# A minibinder for a nuclear transport factor 2 family protein

The target, a nuclear transport factor 2 family protein from an unclassified Novosphingobium: MSEEIAIQQVINRYTDGCNRQDWPQVMATFAADGIWEVQGNDIQGHAAIQPAMAAFLTQMDYFTQISSASVIEIAGDRATARTTIRECGKFKGRDEALEVLGFYADDLVKTAAGWVFARRKFTSFGLHRFPLAPGPALG

The starting 82-residue minibinder: MEKLKELIKELLYVIYNHGEDEEEKLYEVFKELPKENPAIRKVIEKYGYDDPIYGAYQVVLFLYSNKELKPIALKAYEEVLQ

Co-folded model of the target and the binder:
């Protein structure tokens, strides 16, 4: 597996883990001292990142993060990635939806166990909340 | 310090358990929590009173990124959920 494909798989496991709320899988994409940077907040380490991410996602009936193919640059045991992100969800208990457009800018390091995020920074282009009309039953 | 941790625990409990009265309970926490910490007060004043659910998330982000508050928030989380 090429180094670029290995890095893309780290990004894929993050997105897949978030969409399934598989916190062990999401945390494994971060270095032990990795930083999730969001809205001007540096949240460092698995023990802090997990509750911060969970606090957002637990408010949704459903939530999906979709990521693009990433622009990846590799220099030895370090890499950067930039990935376009679309997030959609519905708030629990109300007919209100959320859409977030933005990107992740990532710094990665290669460890003996593979590539992990040293820092993953989310930048929002825009966030929209809108009412949902009643639709057919899902199921 | 003990009072601050207990209010953070209540915040986290409300966020993770959700109920039909979630917003009411968040407003109750937002009445008391700013009295314990001026930096948290500023976050709640900026985000929390128009939309307490969004404000609660902003407080959580702040708690886990702030050098002084992070150890307290980590202990609170352990006591509530893990």
């Amino acid at each position: 597996m090429s180094e670029e494909i290995a890095i893309q798989q780290v990004i894929n496991r993050y997105t897949d883990g978030c969409n399934r709320q598989d916190w062990p899988q999401v945390m494994a994409t971060f270095a032990a001292d990795g930083i999730w940077e969001v809205q001007g907040n540096d949240i460092q380490g698995h023990a802090a990142i997990q509750p911060a991410m969970a606090a957002f996602l637990t408010q949704m009936d459903y939530f999906t993060q979709i990521s693009s193919a990433s622009v990846i640059e590799i220099a030895g045991d370090r890499a950067t990635a930039r990935t376009t992100i679309r997030e959609c969800g519905k708030f629990k208990g109300r007919d209100e939806a959320l859409e977030v457009l933005g990107f992740y800018a990532d710094d990665l390091v290669k460890t003996a166990a593979g590539w992990v995020f040293a820092r993953r920074k989310f930048t929002s282009f825009g966030l929209h909340r809108f009412p949902l009309a009643p639709g057919p039953a899902l199921g | 310090m003990e009072k601050l941790k207990e209010l953070i625990k209540e915040l986290l409990y409300v966020i993770y358990n959700h109920g039909e009265d979630e917003e009411e309970k968040l407003y109750e926490v937002f009445k008391e929590l700013p009295k314990e910490n001026p930096a948290i007060r500023k976050v709640i004043e900026k985000y929390g009173y128009d939309d307490p659910i969004y404000g609660a998330y902003q407080v959580v982000l702040f708690l886990y990124s702030n050098k002084e508050l992070k150890p307290i928030a980590l202990k609170a989380y352990e006591e509530v959920l893990q």

The site spans a helical stretch of the target from A47 to Q59, the neighbouring strands and loop from W36 to Q44, and a patch including F91, R94 and R129. The binder meets it with helices 1, 4 and 5 and nearby loops. All structures and effects described here come from computation, and none has been measured. Each mutant is compared with the reference, the best design so far.

## Helices 4 and 5

What does Y77->I do in binder helix 5?

It is predicted to be tolerated. Isoleucine rests against target P51 as tyrosine did, suggesting that this contact can do without a ring, although binder V60 loses touch with target A55. The starting design stays the reference.

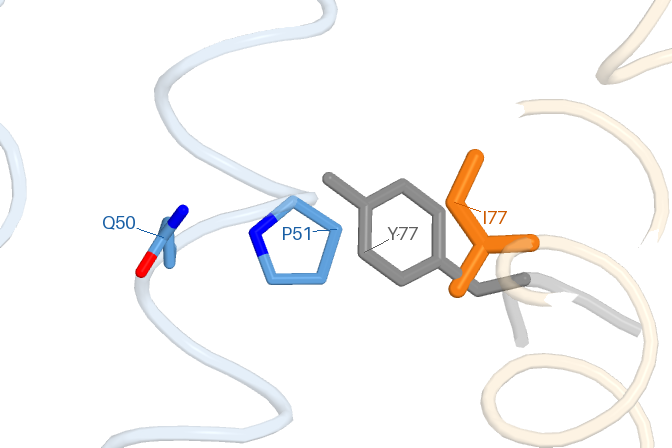
Y77->I near target Q50 and P51, with the old side chain gray, the new one orange and target residues blue. The close-ups each come from a single predicted structure, whose polar contacts are dashed; some don't hold up in repeat predictions, and the text doesn't count them.

How does I53->Q fare in helix 4?

Predicted binding is about the same. Isoleucine lay against target Q59, whereas glutamine only grazes target Q59 and R94. That nonpolar contact seems to contribute little here.

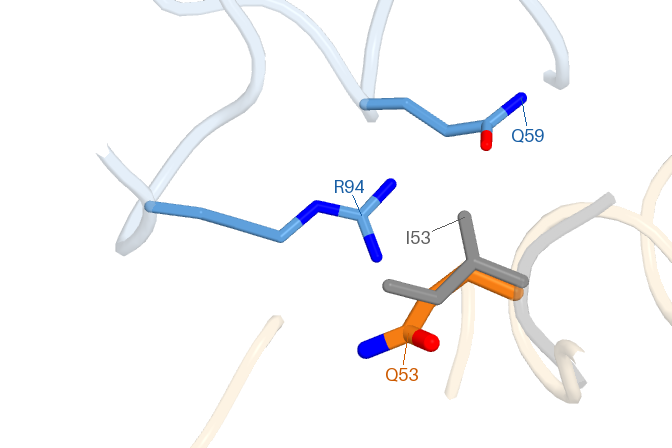
I53->Q beside target Q59 and R94.

And Y64->Q, further along that helix?

The predicted loss is large. Tyrosine covered target A48 and P51, small nonpolar residues that suit a flat ring. The mutant cannot be placed reliably on the target, so its contacts are unknown, but a flexible amide is probably a poor cover for this surface.

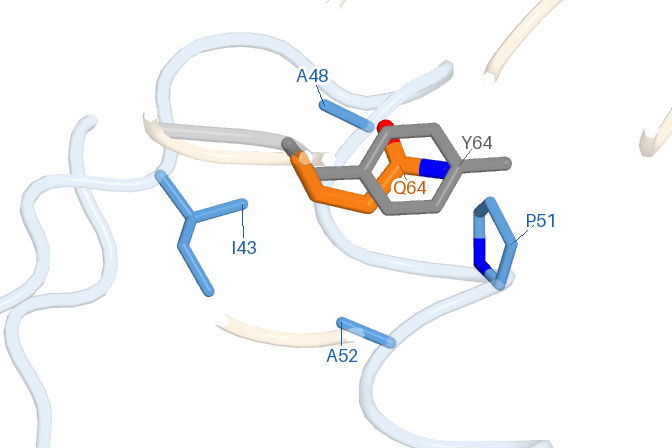
Y64->Q with target I43, A48, P51 and A52.

What happens with Y64->N/L74->A?

This mutant is expected to be a much weaker binder, and its position on the target is also uncertain. It gives up both the ring and the helix 5 leucine that touched target A47 and A48. Replacing Y64 alone already gave a large predicted loss, so the cost of L74->A is unclear.

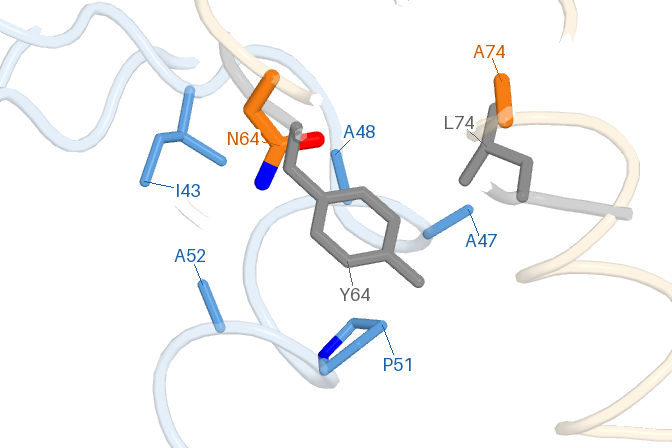
Y64->N/L74->A near target A47, A48, P51 and A52.

What is the effect of L61->Q in helix 4?

The predicted effect is negative. Leucine sat against target V38 and N41, while glutamine meets target V38 and I43. An amide between these hydrocarbon side chains probably gives up water without finding a good hydrogen-bond partner.

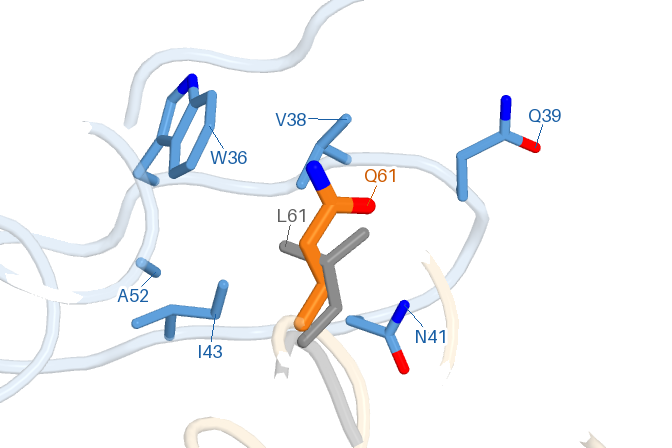
L61->Q among target V38, N41 and I43.

## The rim and the target's strands

How does Y16->W/Y54->D, in helices 1 and 4, compare?

The pair is predicted to be tolerated. Binder Y16 hydrogen-bonded to the backbone of target P51 and touched target A54 and A55; tryptophan leans on target T58 instead. Aspartate loses binder Y54's hydrogen bond to target Q39 and only skims target Q59 and R129. Neither bond appears essential, though the substitutions could offset each other.

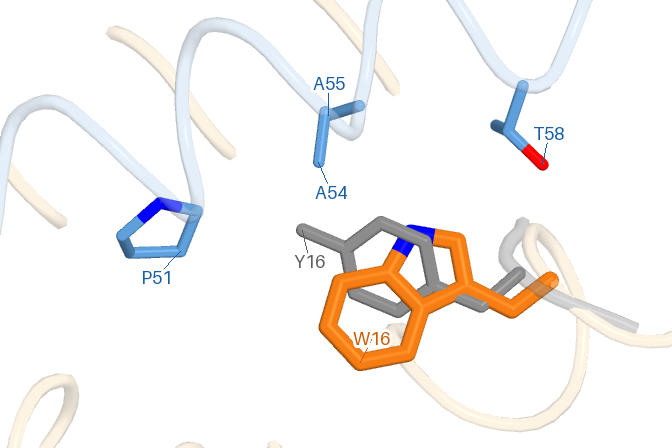
Y16->W beside target P51, A54, A55 and T58.

What comes of E23->K/S65->R, in helices 2 and 4?

Predicted binding is weaker. Arginine keeps serine's hydrogen bond to target N41 but loses its contact with target D42. Binder E23 just reached target R94, and lysine, which shares that arginine's charge, finds no steady partner. Binder D51 gains a salt bridge to target R94, while binder H18 leaves target T58 and Q59. Either substitution could be responsible.

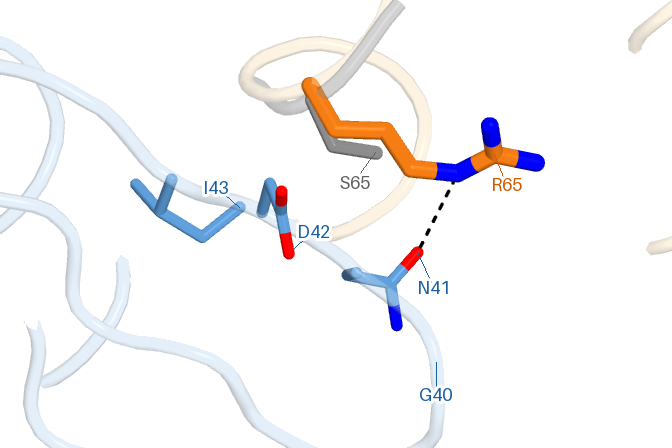
S65->R next to target N41, D42 and I43.

What about I15->M/L74->Y, in helices 1 and 5?

The pair is predicted to be severely damaging. Methionine still touches target A55 and adds a backbone hydrogen bond to target Q59. Tyrosine keeps leucine's contacts with target A47 and A48, but binder K70 loses its hydrogen bond to the backbone of target Q44. The larger ring may crowd that corner, though its effect is not isolated.

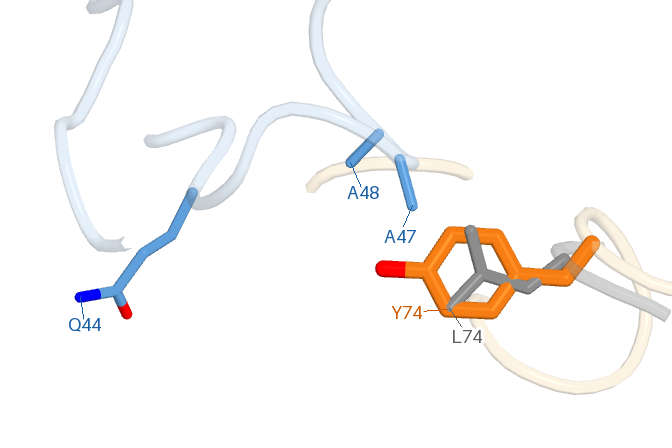
L74->Y by target Q44, A47 and A48.

What does L61->N do?

It brings a predicted loss. Asparagine keeps leucine's neighbours, target V38 and N41, and adds target I43, while binder Y57 and V60 lose contact with target A55. As with glutamine, polarity seems ill suited to this spot.

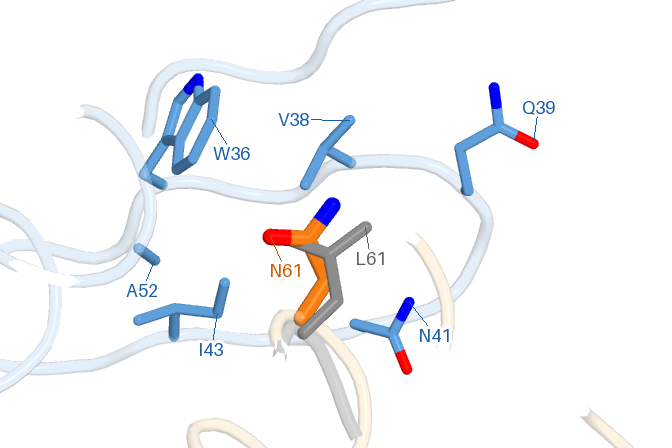
L61->N among target V38, N41 and I43.

## The central helix and its flanks

How does Q58->Y fare in helix 4?

It is predicted to be advantageous, and this mutant becomes the reference. Glutamine hydrogen-bonded to target Q39, and tyrosine lies against that residue instead. Elsewhere, binder E22 and the backbone of binder I15 gain hydrogen bonds to target Q59, and binder D51 forms a salt bridge with target R94. The broad ring may cover more surface and help seat the binder.

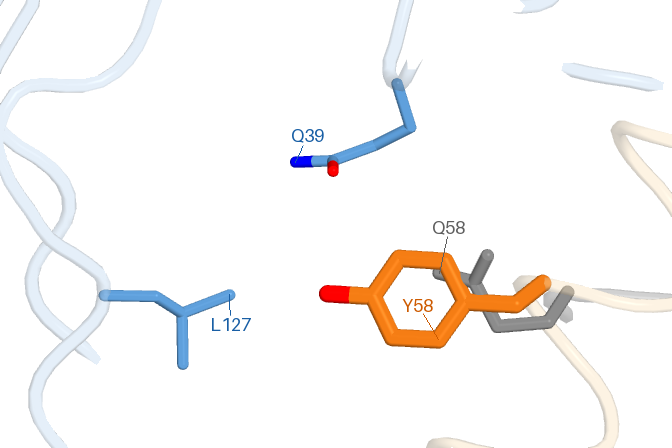
Q58->Y with target Q39 and L127.

What does Y16->W/Y77->L do to this reference?

The mutant is expected to be a weaker binder. Tryptophan touches target A54, A55 and T58 but lacks tyrosine's hydrogen bond to the backbone of target P51. Leucine retains position 77's contact with target P51. Binder Y57 also slips off target A55, and binder L74 off target A48. Y16->W appeared in a tolerated pair earlier, so the blame cannot be assigned.

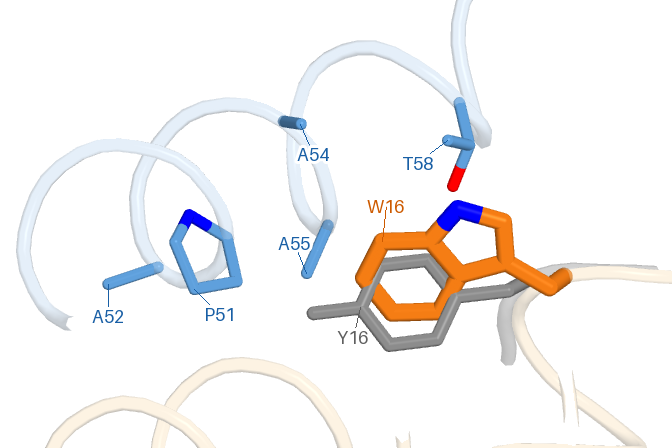
Y16->W near target P51, A54, A55 and T58.

And L61->M/Y77->N?

Predicted binding is far weaker. Methionine keeps target V38 and I43 but trades target Q39 and N41 for W36. Asparagine hardly reaches target P51, which tyrosine covered, and binder Y16 loses its hydrogen bond there. Uncovering the proline is a plausible cause, but methionine may contribute.

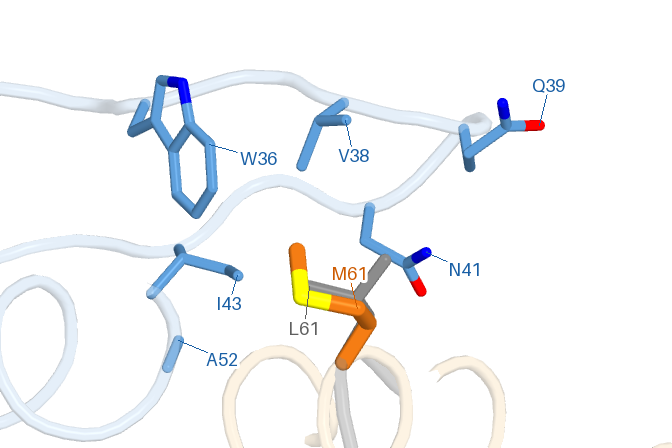
L61->M among target W36, V38 and I43.

What follows from Y58->S/K70->F, in helices 4 and 5?

The predicted effect is strongly negative. Serine replaces the ring's contact with target Q39 with a hydrogen bond. Phenylalanine meets target A47 and A48 but cannot make lysine's bond to the backbone of target Q44. Binder I15 and E22 lose their bonds to target Q59, and binder E23 its salt bridge to target R94. Both substitutions may play a part.

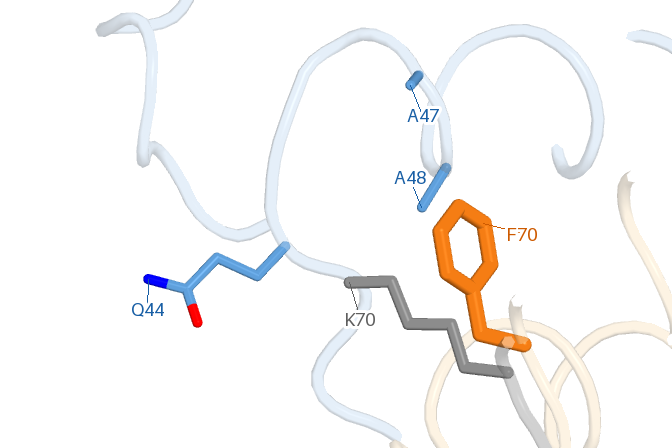
K70->F beside target Q44, A47 and A48.

How does Y57->F compare in helix 4?

No real change in binding is predicted. The ring stays against target F56, though it loses target A55, suggesting that the hydroxyl adds little. The reference keeps tyrosine.

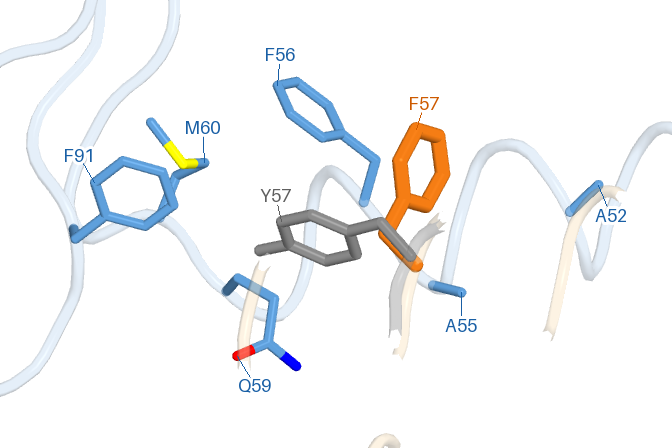
Y57->F near target A55, F56 and Q59.

## Helices 2, 3 and 4

What is the effect of E22->K/V60->A, in helices 2 and 4?

There is a predicted gain, and both substitutions join the reference. Lysine hydrogen-bonds to target Q59 as glutamate did, since an amide can partner either. Alanine, like valine, only brushes target A55. Binder S65 gains contact with target I43, and binder I15 loses its backbone bond to target Q59. These small shifts do not clearly explain the gain or single out either substitution.

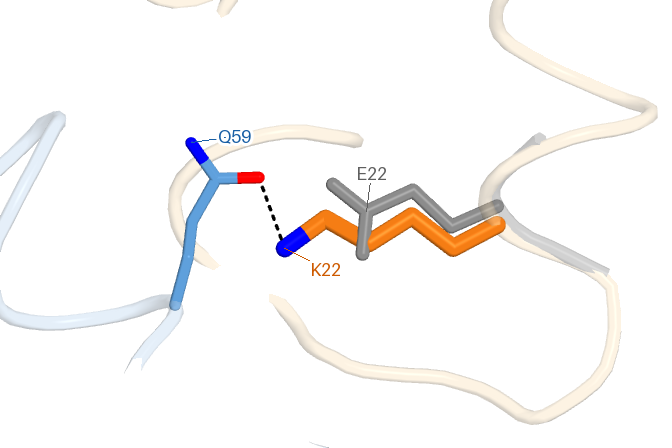
E22->K beside target Q59.

What happens with Y64->F?

It is predicted to be tolerated, leaving the reference unchanged. Phenylalanine keeps tyrosine's contacts with target P51 and A52 and adds target A48. Set against the two amides tried here, this suggests that the ring matters more than its hydroxyl.

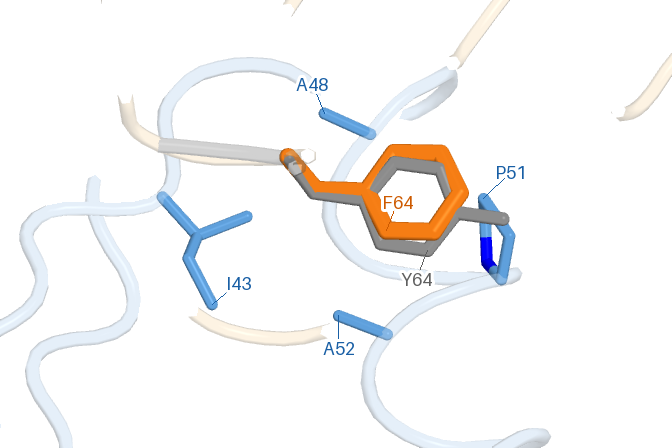
Y64->F with target A48, P51 and A52.

How does Y57->F fare in this background?

Predicted binding is again about level. This time the ring keeps both target A55 and F56. Binder D51 comes close to the like-charged target E96, with no evident net cost.

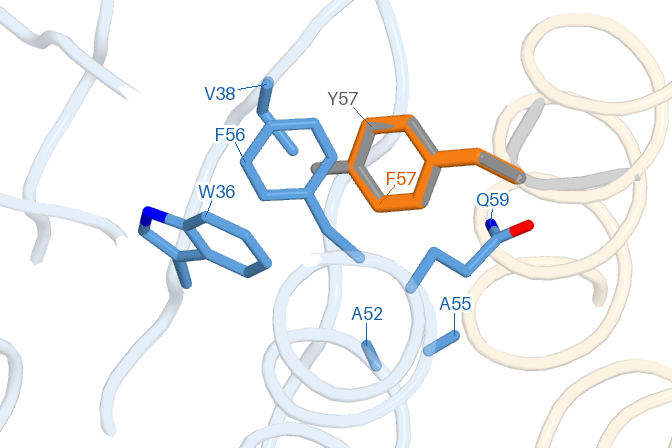
Y57->F near target V38, A55 and F56.

What does R41->K do in binder helix 3?

The predicted effect is neutral. Neither side chain steadily touches the target and the charge is preserved, so the interface probably feels little difference.

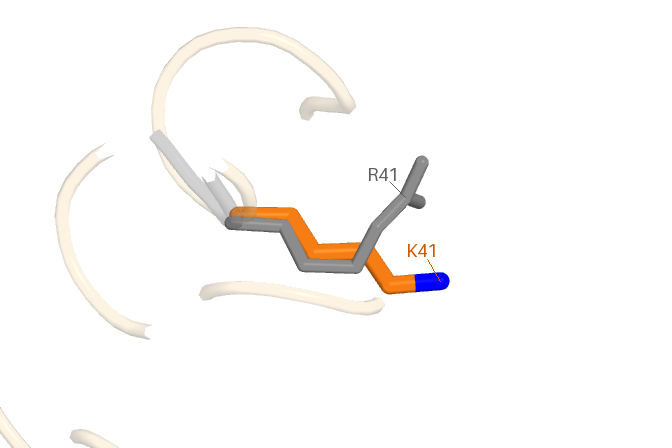
R41->K, with no target residue close enough to be drawn.

## What the target wants

The best design carries E22->K/Q58->Y/V60->A and is expected to be a much stronger binder than the start, with a confidently modelled interface.

Its sequence: MEKLKELIKELLYVIYNHGEDKEEKLYEVFKELPKENPAIRKVIEKYGYDDPIYGAYYVALFLYSNKELKPIALKAYEEVLQ

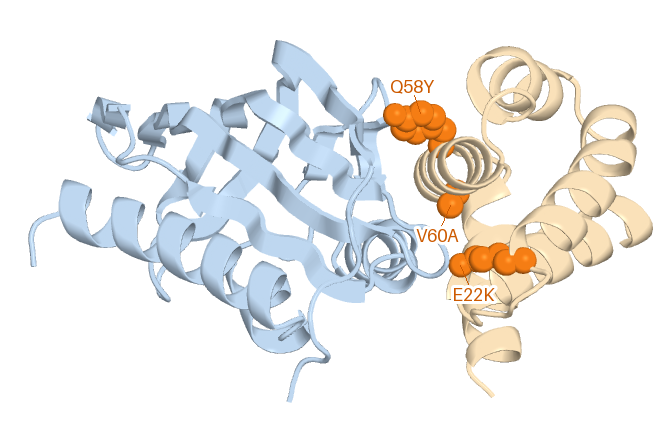
The final complex, with the target pale blue, the binder pale orange and side chains that differ from the start as orange spheres.

The predictions favor an interface built on binder helix 4: an aromatic ring at 64 over target P51 and A52, leucine at 61 against target V38 and I43, and tyrosine at 58 against target Q39. Either tyrosine or phenylalanine serves at 57 and 64. In helix 5, tyrosine or isoleucine at 77 covers target P51.

Around this core, the favored design has binder K22 bonded to target Q59, K70 to the backbone of target Q44, and Y16 to the backbone of target P51. Binder S65 bonds to target N41, and the acidic E23 and D51 pair with the target's arginines. The individual worth of these contacts is untested, and lysine at 22 is supported only together with alanine at 60.

The predictions most clearly disfavor amide side chains at binder positions 61 and 64. More tentatively, because the evidence comes from paired substitutions, they argue against resizing L74, replacing K70, shrinking Y58 or putting a small polar residue at 77.